Our target is a bacterial protein of the SMI1/KNR4 family. The site we are looking at mixes acidic loops with hydrophobic side chains from neighbouring strands and helices, and the binder is an antibody Fv.

Here is the target: MNNYQELLPTGYQWVKKQSIFGYEPFSQLQPWYLLSEEKIFWVHKNWRTDKKILVFAQRQDCDSLAGINFDENLNEFNEIYLIQGWTPEGFEIIETYKTFWEWFKSVIDDIQEWVEVE

And here is the starting design: VH: QVQLQESGPGLVKPSETLSVTCTVSGGSVSEEFVWHGWIRQPPGKGLEWIGSIFFNGNTRYNPSLKSRVTISVDTSKNQFSLKLSSVTAADTAVYYCARTPSVEVGLIKIASGGYFAHWGQGTLVTVSS VL: DIQMTQSPSTLSASVGDSVTITCRASQSVSYELAWYQQKPGKAPKLLIYKASILESGVPSRFSGSGSGTEFTLTISSLQPDDFATYYCQQLKRPLSTFGQGTKLEIK

This is the structural model for those sequences.
Amino acid sequence: MNNYQELLPTGYQWVKKQSIFGYEPFSQLQPWYLLSEEKIFWVHKNWRTDKKILVFAQRQDCDSLAGINFDENLNEFNEIYLIQGWTPEGFEIIETYKTFWEWFKSVIDDIQEWVEVE
Amino acid sequence: QVQLQESGPGLVKPSETLSVTCTVSGGSVSEEFVWHGWIRQPPGKGLEWIGSIFFNGNTRYNPSLKSRVTISVDTSKNQFSLKLSSVTAADTAVYYCARTPSVEVGLIKIASGGYFAHWGQGTLVTVSS
Amino acid sequence: DIQMTQSPSTLSASVGDSVTITCRASQSVSYELAWYQQKPGKAPKLLIYKASILESGVPSRFSGSGSGTEFTLTISSLQPDDFATYYCQQLKRPLSTFGQGTKLEIK
């Protein structure tokens, strides 16, 4: 089943509907972009891992991606992983957020840092 | 393989604008998810990041230089350029252009995080009357 | 603004020695740190990215470690070609800064 609409949490759907997140190369929430639907992908279909992670967002400026953890049943509270260190051999999960909303709060922190460093 | 070559004036008078251009060959200055940057090194001193420009046109500048720096791209010539205004003798340095790699992950291309894998040879610009 | 401080500023060593160069960030940069080698009259050359990943073609006697605010570059079994100046670079977000450099000299 490749219909990602059913797998994406309510918070993602709400944020997308607001048209505030943006897609590469344009984002209202720099440095974060949502992946377009054709670019959303499963980590385990591309790397040697048993972790079922669906990647849905990327940073503009570095190799950090955000993915939904599906090691448990799908629900509104699936964890979000912050993933980086991408090489042909692997990747590194550097942060875990208990929900989509906790990850989205971290997006706001990233925006603050982006703006204040300028 | 991507290659970078700086070209610049060699000598600039104080209070004028320093302008250096980097020509990209073997790749595109517009390559997605690539940063192009300028780094300088005063004689006998360390490296100082001046600023970088992303493929979408976004720029980031060293805060200590920001009021005087402009980085721009000329896609028709496959070049990117540095302008540094109101120069003094303190701006005498070797000016390097540099470029990040892009990274492929799954079906997407992403930025590498700003480390410079490709460098030009550098060009000395002296600020003197 | 993130400041990067390298230590020592100058390091003397002999061929065959092992040396460690330290880079400290004024605030956490996670794993977003690169190391460069620069020889006189030449452009810097990327050695290590993401704190510990060797760039292609770099000898395995170079290694990097650390995260957060403290990072090390270790060169084991020094060769004559390794006497150069080494720079760290933080890569957190869009703002980048270099350390002041460590000159590795032959004793």

Every structure is computed, and so is every verdict on whether binding rises, falls or holds; nothing is measured. Antibody residues are marked HC or LC, for heavy or light chain, and numbered sequentially along each chain. Unmarked residues belong to the target.

At the outset, HC CDR3 lies across L35, F41 and L65 and runs alongside the D61–D63 loop, while HC CDR2 and LC CDR3 meet W114. Each step mutates the best design so far, our baseline.

## Step 1: Both chains

Put simply, HC N56L/I108D with LC E32T/I53Q is predicted to make this binder stick far less tightly. HC I108 normally nestles against L35, K39, F41 and L65, where aspartate would presumably pay to shed its water. But the variant cannot be placed reliably on the target, and any of the mutations could contribute. We keep the starting design.

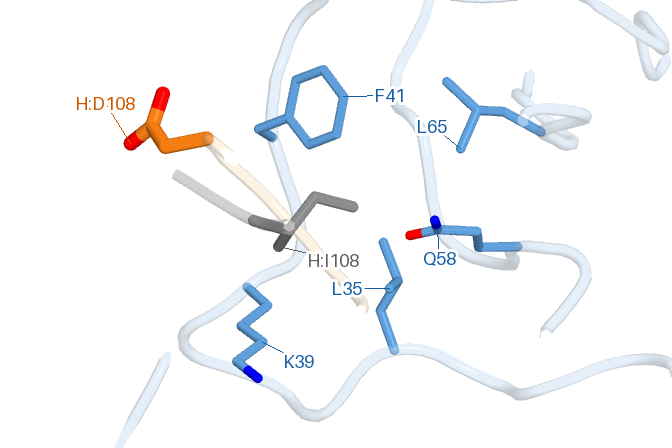
HC I108D near L35, K39, F41 and L65, with the old side chain gray, the new one orange and target residues blue. The close-ups each come from a single predicted structure, whose polar contacts are dashed; the text follows the consensus of the predictions, so the two can differ.

## Step 2: HC 60 and 112

The HC R60Q/S112N variant's predicted affinity sinks below the baseline. HC R60 rests against W114, as arginines often do with aromatic rings, and the shorter glutamine only grazes it. HC 112 makes little contact either way. A new salt bridge from LC R93 to D61 apparently fails to compensate, so the baseline stands.

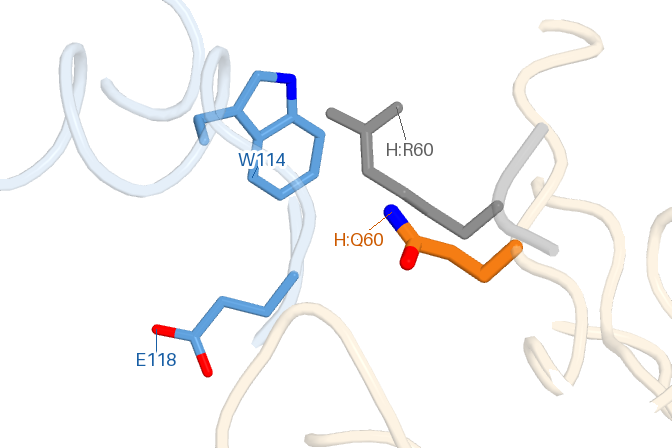
HC R60Q beside W114 and E118.

## Step 3: HC 32 and 111

Engineered into the baseline, HC E32I/A111L greatly loosens modelled binding, and we drop it. Replacing HC E32 removes a negative charge near E24, which sounds helpful. HC A111, however, fits against D61 and C62 while its backbone hydrogen-bonds to that of D63. Leucine may be too bulky there, though we have no trustworthy complex to check.

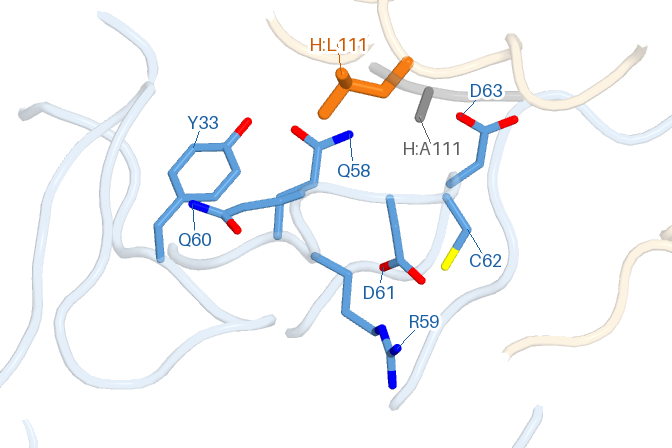
HC A111L beside the target stretch from Q58 to D63.

## Step 4: HC 108

Engagement of the target by the HC I108D variant is predicted to wane. Again the binding position is uncertain, but now the mutation is isolated: giving up this isoleucine for aspartate is harmful by itself. Most likely the patch around L35 and F41 wants a hydrophobic partner, despite the nearby charge of K39. The isoleucine stays.

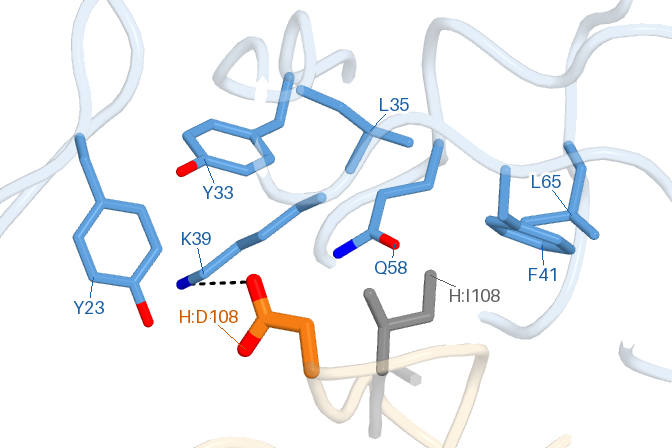
HC I108D among L35, K39, F41 and L65.

## Step 5: Three loops

HC F54L/I110N/G113P with LC Y31F leaves the binder's computed hold far looser. HC F54, HC I110 and LC Y31 had touched Q60, the D63–L65 region and E92, respectively. Asparagine may sacrifice hydrophobic contact, and proline may distort HC CDR3. With no dependable arrangement for the variant, those remain guesses, and nothing carries forward.

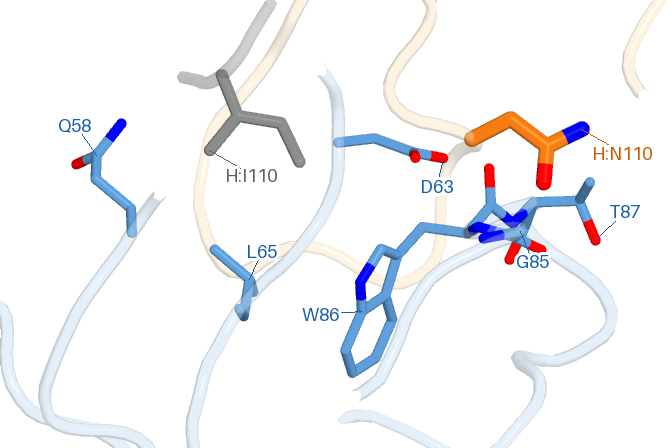
HC I110N near D63, L65 and W86, with the variant laid onto the earlier design's pose.

## Step 6: HC 36 and 54

Under HC H36W/F54L, predicted affinity moves upward, and we have a new baseline. HC 54 trades Q60 for D61 and W114. Nearby, HC F33 picks up Q60, HC N58 reaches W114 and HC R60 reaches V117, although HC V105 lets go of L65.

HC 36 makes no consistent target contact before or after, so any contribution is probably indirect. Notice that HC F54L was also in step 5: a losing combination need not condemn each member.

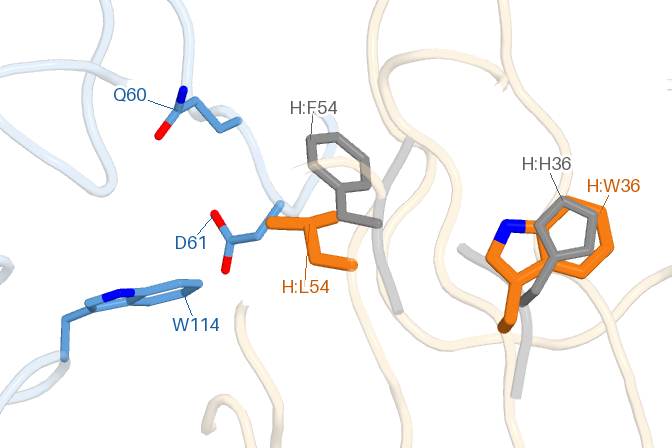
HC H36W/F54L with Q60, D61 and W114.

## Step 7: HC 60 and both CDR3 loops

Put simply, HC R60S/L107Y/K109G with LC P94V is expected to make the binder stick much less tightly. In the baseline, HC R60 lies against W114 and V117, hydrogen-bonds to the W114 backbone and pairs with E118. Serine seems too short for that job.

Meanwhile, HC L107 meets K39 and F41, the HC K109 backbone bonds to Q58, and LC P94 touches V117. The variant yields no reliable pose, so we set it aside without assigning blame.

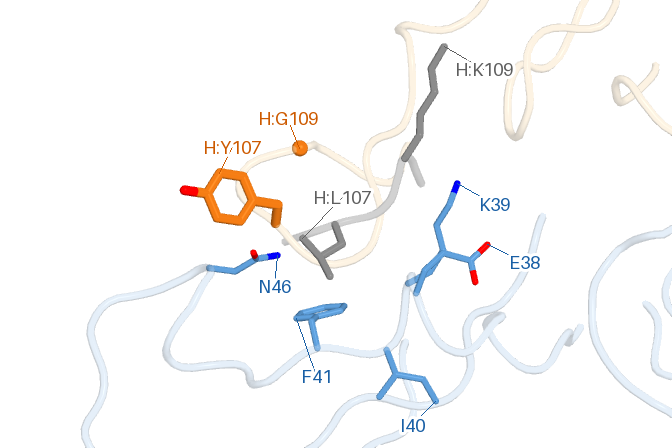
HC L107Y/K109G near E38, K39, F41 and N46.

## Step 8: HC 58

The HC N58K variant's computed affinity rises above the baseline. Lysine keeps the contact with W114 and adds hydrogen bonds to the backbones of W114 and V117. Its length and positive charge plausibly suit the carbonyl oxygens exposed at the end of this helix.

HC R60 adjusts, giving up its W114 packing and E118 salt bridge while bonding to the V117 backbone. Here a single mutation earns the credit, and we carry it forward.

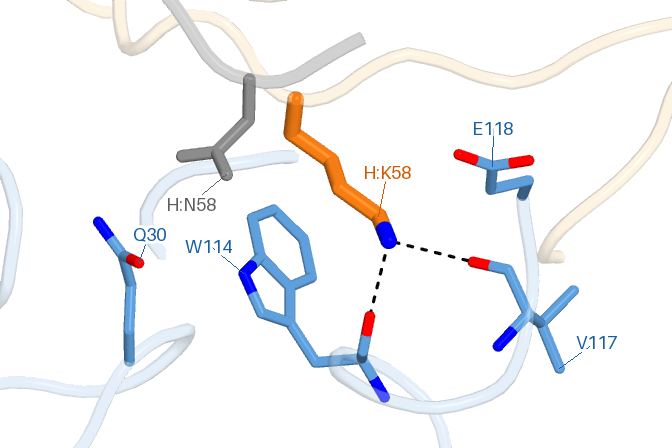
HC N58K with Q30, W114, V117 and E118.

## Step 9: HC 58, HC CDR3 and LC 32

Introduced together, HC K58N/I110F/A111S and LC E32Y loosen predicted binding. There are local gains: HC F110 adds L65, HC S111 bonds to the D61 backbone, and LC Y32 leans on Q84. But the lysine's backbone bonds vanish, HC V105 loses F41, and HC I108 loses L35. Undoing step 8 probably explains part of the decline. We keep the baseline.

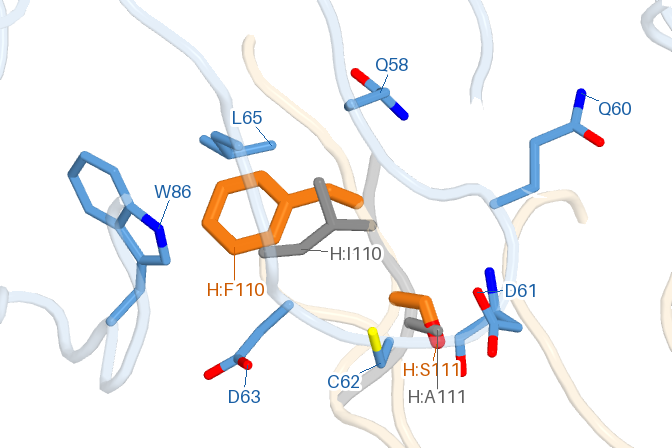
HC I110F/A111S near D61, D63, L65 and W86.

## Step 10: HC 110 and LC 31

HC I110V with LC Y31Q leaves the modelled hold about as it was. Valine keeps D63 but no longer reaches W86, and glutamine only brushes E92, where tyrosine had rested. Those contacts seem dispensable here, but with no gain, neither mutation is adopted.

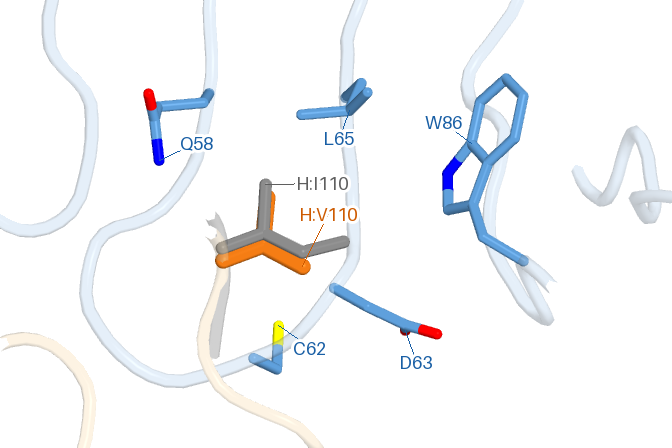
HC I110V with D63, L65 and W86.

## Step 11: HC CDR2, HC CDR3 and LC CDR1

Under HC F55Y/V103H/G113S with LC S30R, expected affinity climbs. HC Y55 stays against Q60, and its added hydroxyl offers a polar partner: the residue now hydrogen-bonds to Y33 and Q60. HC H103 meets W86 and LC R30 meets I94, both from positions that had no stable contact. HC S113 remains peripheral.

Elsewhere, HC V105 and HC G106 engage N46, and HC I110 regains L65. The broader footprint probably helps, though we cannot single out a cause. All four mutations join the baseline.

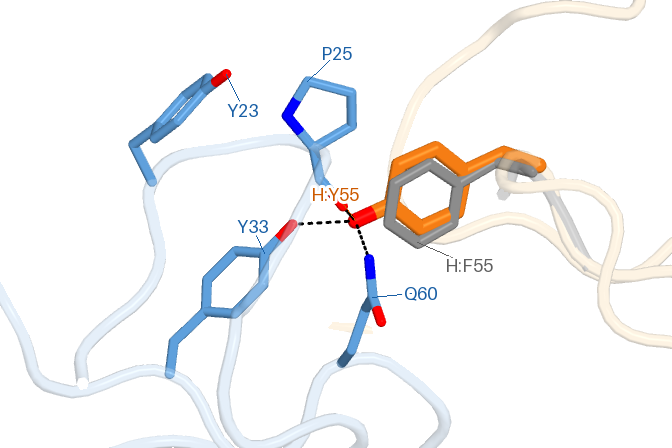
HC F55Y with Y23, P25, Y33 and Q60.

## Step 12: HC CDR2, HC 108 and LC 32

Put simply, HC T59V/Y61T/I108F with LC E32I is predicted to make the binder stick less tightly. HC F108 contacts E38 and K39 but abandons L35 and F41, suggesting that shape matters as well as hydrophobicity. HC T61 largely loses E118, LC I32 cannot keep the hydrogen bond to Q84, and HC 59 stays marginal. We discard the set.

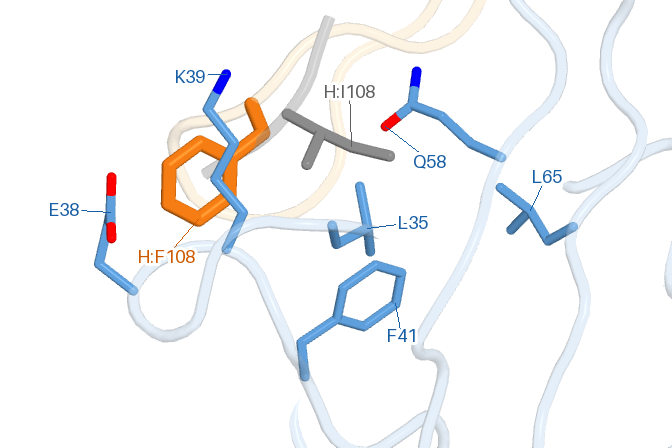
HC I108F among L35, E38, K39 and F41.

## Step 13: HC 54, 60, 103 and 111

The HC L54F/R60F/H103R/A111S variant's modelled affinity falls below the baseline. HC F60 spreads across W114, V117 and E118, HC R103 retains W86, and HC S111 again bonds to the D61 backbone. Yet HC 54 loses W114, and the hydrogen bonds from HC N56 to Q60 and HC K58 to V117 disappear. Those losses may outweigh the additions. The baseline is unchanged.

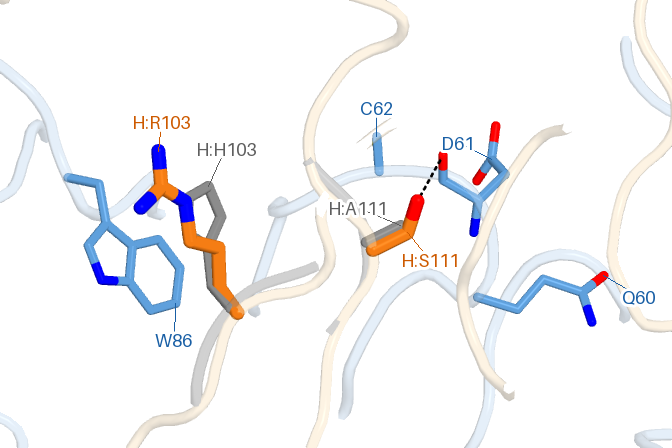
HC H103R/A111S with Q60, D61, C62 and W86.

## Step 14: HC 33, 55, 112 and 113

Built into the baseline, HC F33L/Y55G/S112D/S113D weakens computed binding. HC L33 loses Y33, and glycine at HC 55 forfeits the tyrosine's contacts with Y33 and Q60. The aspartates also bring negative charge toward an acidic loop, and HC H103 slips off W86. Lost rings and repulsion are both plausible causes, and we keep none of these mutations.

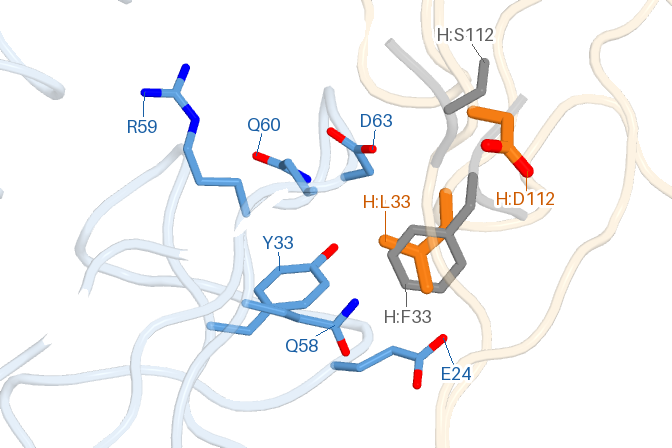
HC F33L/S112D near Y33, Q60 and D63.

## Step 15: HC 56 and 110

Predicted engagement by the HC N56S/I110L variant persists essentially unchanged. Serine packs less against Q60 but preserves the hydrogen bond, and leucine touches D63, L65 and W86 just as isoleucine does. The replacements appear to do the same jobs, and we stay with the baseline.

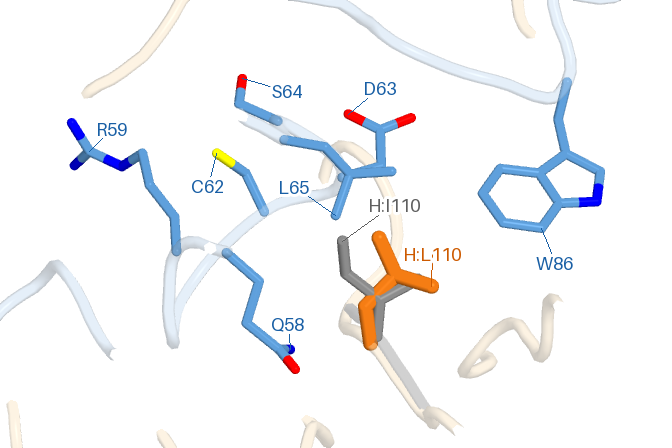
HC I110L with D63, L65 and W86.

## Step 16: LC 52

LC S52R leaves the binder's expected hold much as it was. Arginine settles against P88, which serine only skims. Perhaps the extra contact merely repays the cost of restraining a long side chain. It is not carried forward.

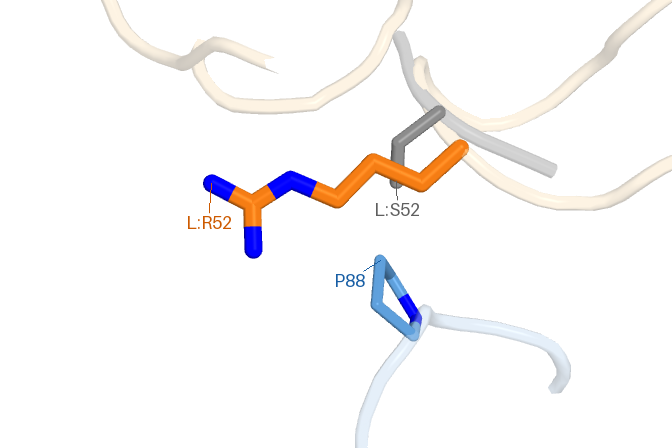
LC S52R beside P88.

## The design and its target

The best design comes from step 11. It carries HC H36W/F54L/F55Y/N58K/V103H/G113S and LC S30R, has a confidently modelled interface, and is predicted to bind far better than the start.

Here is its sequence: VH: QVQLQESGPGLVKPSETLSVTCTVSGGSVSEEFVWWGWIRQPPGKGLEWIGSILYNGKTRYNPSLKSRVTISVDTSKNQFSLKLSSVTAADTAVYYCARTPSHEVGLIKIASSGYFAHWGQGTLVTVSS VL: DIQMTQSPSTLSASVGDSVTITCRASQSVRYELAWYQQKPGKAPKLLIYKASILESGVPSRFSGSGSGTEFTLTISSLQPDDFATYYCQQLKRPLSTFGQGTKLEIK

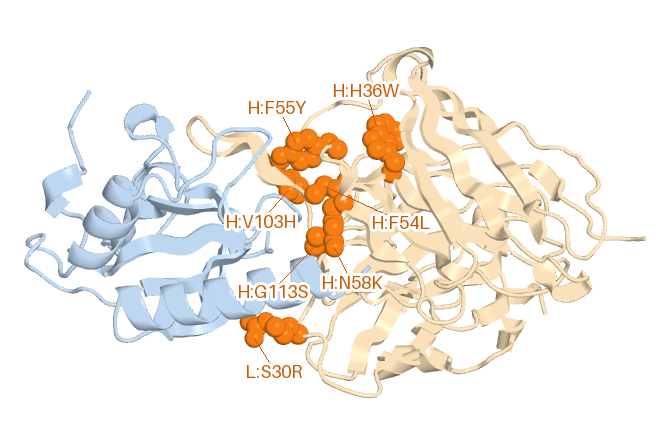
The whole final complex, with the target pale blue, the binder pale orange and side chains that differ from the start as orange spheres.

So what does this target want? The clearest lessons come from single mutations: the predictions favor lysine at HC 58, reaching the W114 and V117 backbones, and isoleucine over aspartate at HC 108, against L35 and F41.

From combinations, they more tentatively favor leucine at HC 54, aromatic rings at HC 33 and 55 near Y33 and Q60, a hydrogen-bonding side chain at HC 56, and arginine at HC 60. They also favor a small alanine at HC 111, and side chains at HC 103 and LC 30 that reach W86 and I94. HC 110 accepts isoleucine, leucine or valine.

The predictions argue against negative charge at HC 108 and, less certainly, against a ring there, bulk at HC 111, and aspartate or proline beside the D61–D63 loop. Above all, they favor keeping the hydrophobic patch covered and the backbone hydrogen bonds intact as new contacts are added.